Minibinder variants against Ilumatobacter RNA 2',3'-cyclic phosphodiesterase

The target was the RNA 2',3'-cyclic phosphodiesterase of Ilumatobacter. Its sequence, which may represent one domain of the protein, was: MARLFLAVWPPDHVVEMLGGLPRKDQRGVRFVPPESWHATLRFLGDANPDEVADALRSASLPAATATVGPAIDMLGTHSLIAPIAGLDELAAAIVNATDGLGTLAPRPTYNGHITVARVKRGAIVRKVVGMLCASSFKVIEVALVESRLHPTGSTYSTLASWPVARAAE

The binder was an 86-residue miniprotein with this starting sequence: DEEAFAREVIARVRAAAARRFTIRSGSMVDTQNKFDDDVLTYIFEYQSRRGRPPARLRVEISDALDIADSVEDIVDAIEDDDRARR

Computed backbone of the complex, before any changes:
Amino acid sequence: MARLFLAVWPPDHVVEMLGGLPRKDQRGVRFVPPESWHATLRFLGDANPDEVADALRSASLPAATATVGPAIDMLGTHSLIAPIAGLDELAAAIVNATDGLGTLAPRPTYNGHITVARVKRGAIVRKVVGMLCASSFKVIEVALVESRLHPTGSTYSTLASWPVARAAE
Amino acid sequence: DEEAFAREVIARVRAAAARRFTIRSGSMVDTQNKFDDDVLTYIFEYQSRRGRPPARLRVEISDALDIADSVEDIVDAIEDDDRARR
């Protein structure tokens, strides 16, 4: 059993774009390290990696173009995110393929995003919310990722990946 | 590993808050919130040493934070919650 999720890792140009956002003088905003930025398709909680891999071996993962942005927003009261459109069908395919796996049920509504920072209670985020972060990319693969809690923060390890279908031209 | 991580966070919150607050209980109750999958949720029951009634606080912390930052954010949240109750 391991703490697992299925995700899309952003390509270098998206990471560079998000990394260019101002980070200084942001009291109460704690930025996620760029190497940890990802778009979750489904969080499983505790699951057996081999069972998840077996389920995905025969899955048909539809083509997806991720549209990032256009602007940094809040998700809930504590997460600064870059919204992502275009992942809903892929996320649904992942949820269907992994039905009954993991200790956590999928959320009833999928809300594609990359979390870029956490916000403390009472922090003023008006200078960050609304910053432009527009980009797009074709999804190449879906990764099975293990999350491990460490005293220095969570670490993520890609255990396996599967190709996403390519769009017809 | 989650239980050990949570125990260390809670122990350090208790120590860091001891001058102003008694931490009556603490636990990590969720590794996901309804909006963001990478959030650890803690519930604390705390009491100000100034004789105020006990209060319960739900705190959401990114799992990307190290223990020291998690502890700092939780103590700040307790202090802010106590101030807001005045």

The site spanned several strands of the target and their adjoining loops. It offered basic side chains (R3, R30, R107, R118, K120 and R121), nonpolar ones (F43, L75, L104, L149 and P151) and polar groups such as H113 and S154. All structures here were computed, and every verdict on binding came from a predicted score for the interface, not from a measurement. Each design was made from the best one so far, called the incumbent, and compared with it.

The first design carried D38P, in the binder's second strand, and ranked far better than the start. The aspartate had formed a hydrogen bond with target H38, whereas the proline lay against target F43. A nonpolar ring probably suited this aromatic neighbour better than a carboxylate did, though proline's restraint on the backbone may also have helped. Binder S62 also gained a hydrogen bond to target R118. This design became the incumbent.

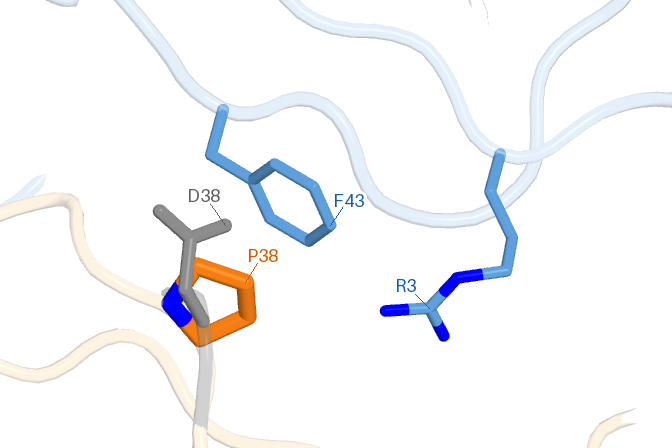
D38P near target R3 and F43, with the old binder laid onto the new pose, the old side chain gray, the new one orange and target residues blue. Only one of the repeated predictions is pictured each time, with dashes for its possible hydrogen bonds; the discussion ignores those that don't recur across predictions.

With D37N, one position earlier in that strand, the modelled interface deteriorated sharply. Both side chains made a hydrogen bond to target H113, so the contacts did not explain the loss. The aspartate's charge may have mattered in a site so rich in arginine, and D37 was retained.

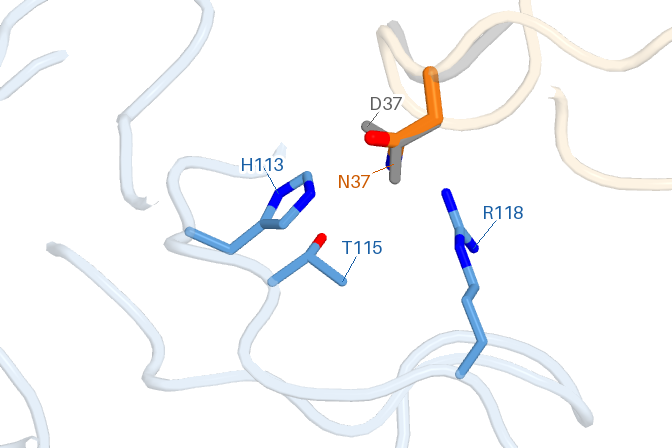
D37N with target H113, T115 and R118.

A77G, in the binder's second helix, was far inferior by the score. The alanine had only grazed target R121, and the glycine had no stable partner. Since little direct contact was lost, a plausible cause was glycine's tendency to loosen a helix. The swap was dropped.

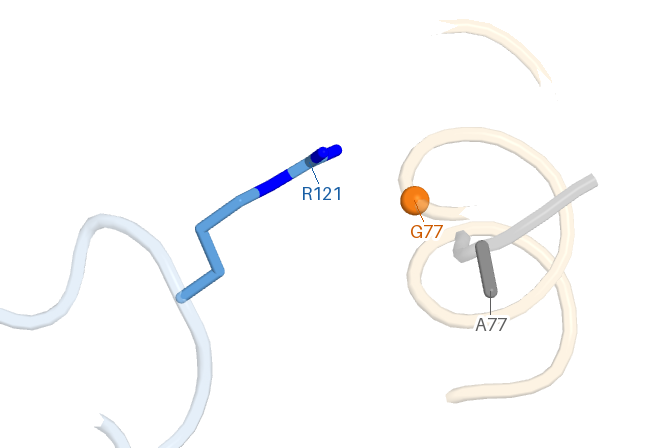
A77G and target R121.

The adjacent swap D76Y ranked far worse and was also discarded. In the incumbent, D76 made only marginal contact with target K120, although the two had formed a salt bridge in the starting design. Tyrosine rested against that lysine, but the added contact apparently could not replace a small acidic group beside a basic loop.

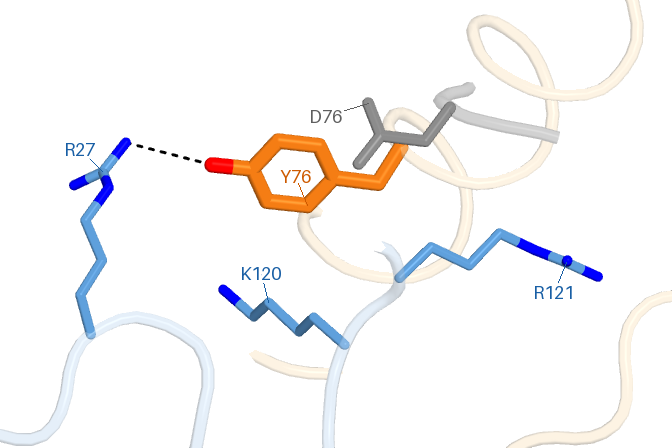
D76Y with target R27, K120 and R121.

In the binder's first helix, E2S ranked worse than the incumbent. The glutamate had pressed against target R3 and L149 and formed a salt bridge with R3, while serine scarcely reached either. Serine was probably too short to cover this patch, so E2 stayed.

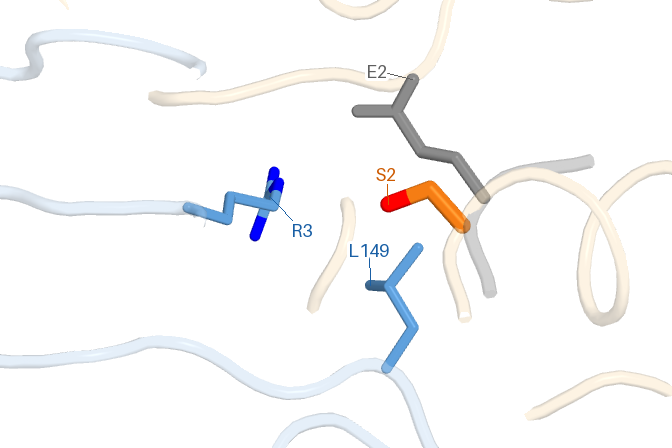
E2S beside target R3 and L149.

One design combined L65I, in the loop before the second helix, with D69Q in that helix, and it was inferior by the score. Position 65 moved from target R118 to target R30. Glutamine at 69 still touched R30 but lacked the aspartate's salt bridge, and binder E72 lost its bridge to target K120. Reduced charge pairing was a reasonable explanation, though the two swaps could not be judged separately. Neither was kept.

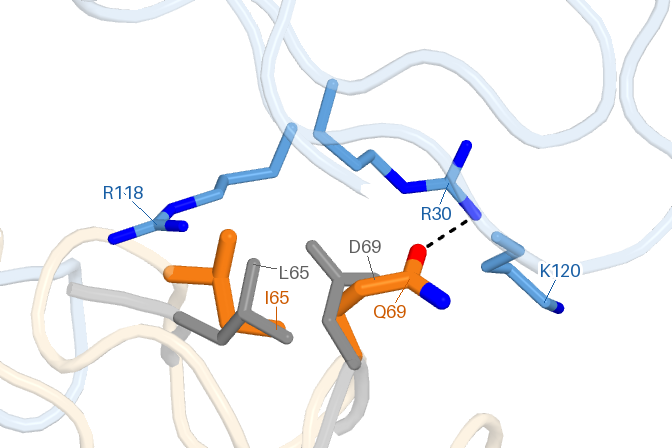
L65I and D69Q with target R30, R118 and K120.

When N33Y in the first strand was paired with I67K in the second helix, the design ranked far worse. N33 had hydrogen bonded to the backbone of target A105 and touched target R107. I67 had sat against target P151, with a hydrogen bond between their backbones. The variant could not be placed reliably on the target, so there were no new contacts to interpret, and the incumbent stood.

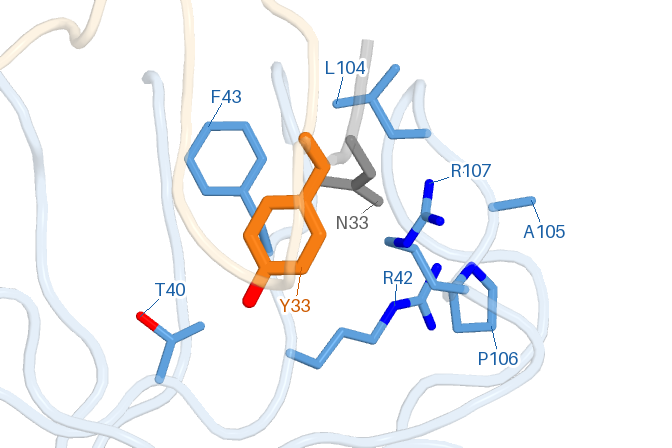
N33Y with target F43, L104, A105, P106 and R107.

N33S together with D63M, in the loop after the third strand, made the modelled interface deteriorate greatly. Serine lost the hydrogen bond to target A105 and only brushed target R107. Methionine kept the contact with target L149 and the backbone hydrogen bond to target S154, but merely leaned on target R3 where the aspartate had formed a salt bridge. Either loss could have mattered, and both swaps were set aside.

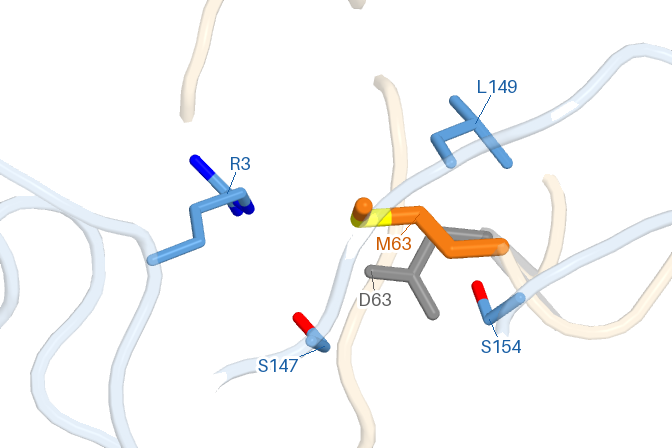
D63M among target R3, S147, L149 and S154.

N33F on its own ranked about level with the incumbent. Phenylalanine gave up the hydrogen bond to target A105 and lay against target F43, L104 and R107, apparently an even trade of polar for nonpolar contact. The swap was not adopted, but it showed that the model could accommodate an aromatic ring here.

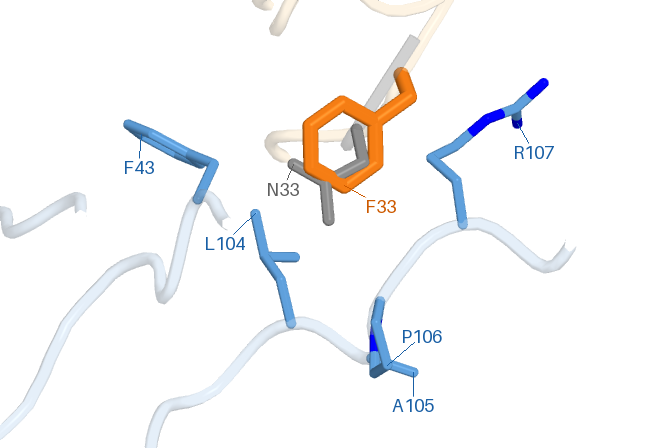
N33F with target F43, L104, A105, P106 and R107.

Back in the second helix, D73A was far inferior by the score. The aspartate had formed a salt bridge with target R30, and alanine made no lasting contact. Because alanine generally suits helices, the missing charge pair was the likelier cause. D73 remained.

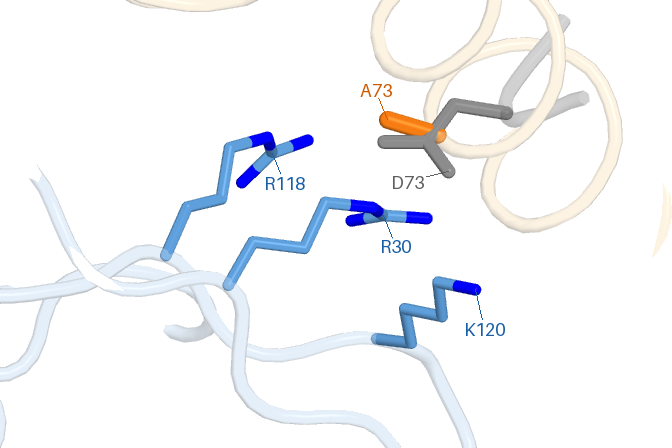
D73A with target R30, R118 and K120.

Tried alone, I67K ranked far worse and was rejected. Lysine preserved both the backbone hydrogen bond and the packing with target P151, so the contacts gave no clear reason. A branched hydrocarbon may have fitted the proline ring better than a flexible, charged chain. This swap could have accounted for the earlier result with N33Y, although the tyrosine was never tested by itself.

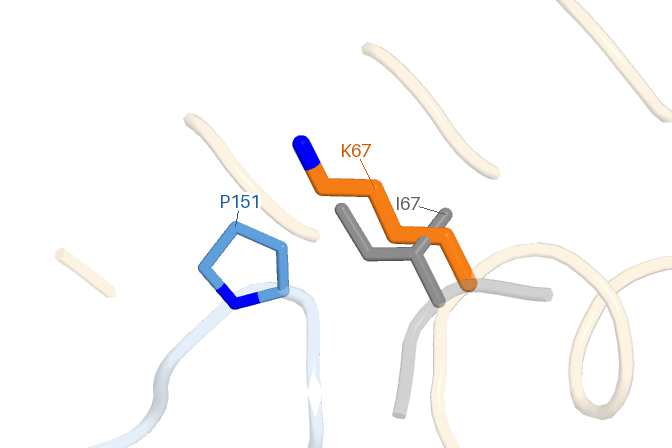
I67K beside target P151.

The modelled interface deteriorated with A64V, in the loop leading to the second helix. Alanine had rested on target R118, whereas valine made only glancing contacts with target V32, S154 and Y156. Binder S62 also lost its hydrogen bond to R118, which suggested that the branched side chain had nudged the loop out of position. A64 was kept.

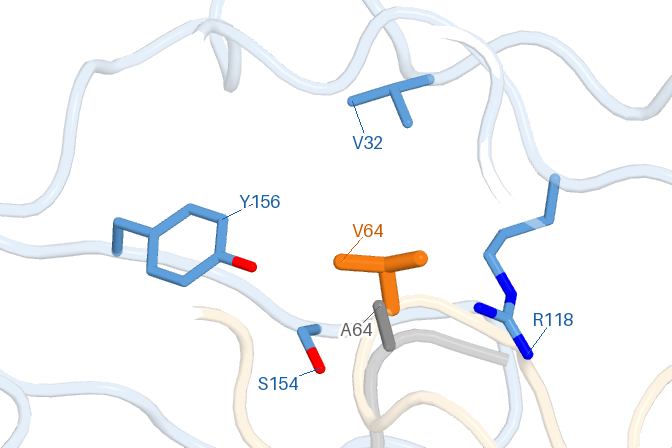
A64V with target V32, R118, S154 and Y156.

D66S, in the same loop, was superior by the score. Both residues lay against target T152, but with serine present, binder A64 gained a backbone-to-backbone hydrogen bond with target S154. The small neutral side chain may have let the loop settle more favourably. The new incumbent carried D38P and D66S.

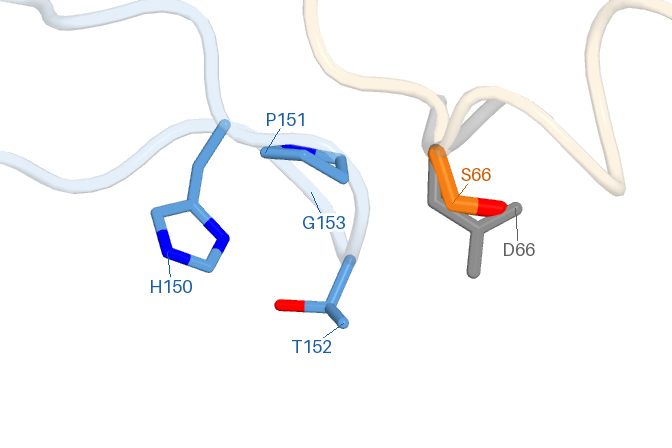
D66S with target H150, P151, T152 and G153.

E2I in the first helix came together with D36G in the second strand, and the modelled interface improved. Isoleucine gave up the salt bridge to target R3 but packed against both R3 and target L149, while binder D30 took up a bridge to R3. D36 had touched target T40, and the glycine only skimmed target F43 and R107. The backbone bond between binder A64 and target S154 disappeared. Set beside E2S, the result hinted that position 2 needed bulk more than charge, but neither swap was isolated. Both were carried forward.

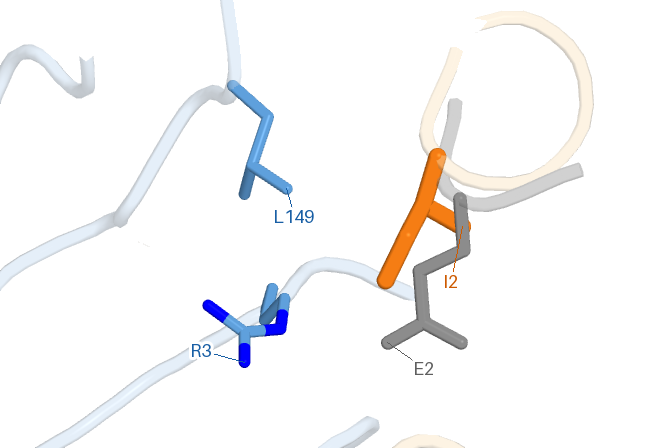
E2I beside target R3 and L149.

T31F, in the first strand, ranked far worse than this incumbent. Threonine had hardly touched target F43 and L104, while phenylalanine packed against both and against target G45. However, binder D30 shifted its salt bridge from target R3 to R107, and binder Q32 lost a hydrogen bond to the backbone of target A105. The ring seemed to gain its contacts at its neighbours' expense, and it was not kept.

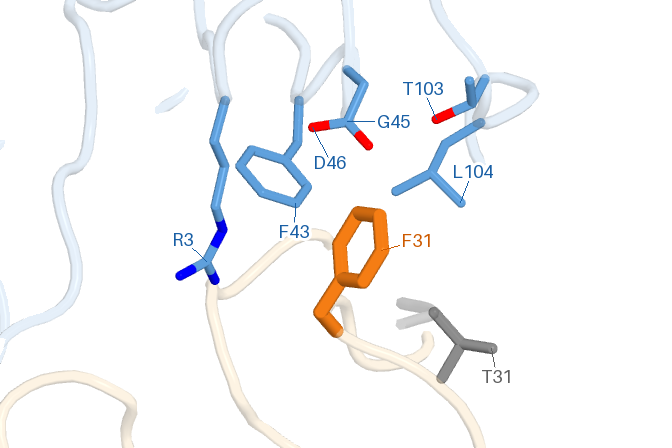
T31F with target R3, F43, G45, D46, T103 and L104.

The best design overall carried E2I, D36G, D38P and D66S. It ranked far better than the start, and its interface was predicted with confidence. Its sequence was: DIEAFAREVIARVRAAAARRFTIRSGSMVDTQNKFGDPVLTYIFEYQSRRGRPPARLRVEISDALSIADSVEDIVDAIEDDDRARR

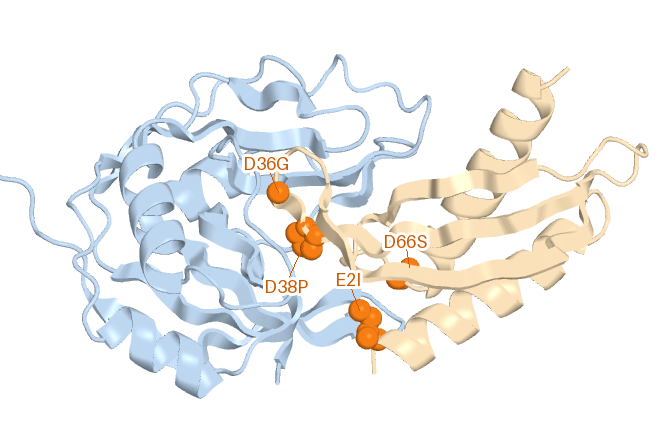
The whole final complex, with the target pale blue, the binder pale orange and side chains that differ from the start as orange spheres.

Taken together, the predictions favoured acidic side chains facing the target's basic residues. Along the binder's second helix, D69, E72 and D73 paired with target R30, E72 and D76 with target K120, and D80 with target R121. Binder D30 and D63 paired with target R3, and binder D37, bonded to target H113, was much preferred to its amide. Acid was not favoured everywhere, however, since all four retained swaps removed one.

At the target's nonpolar patches, the predictions favoured nonpolar partners: binder P38 on target F43, binder I67 on target P151, and binder I2, F5 and L40 around target L149. The binder's loop did best with small residues at 64 and 66. The changes to avoid were removing the acids at binder positions 37, 73 or 76, shortening position 2 to serine, placing lysine at 67 or glycine at 77, and adding bulk at 31 or 64.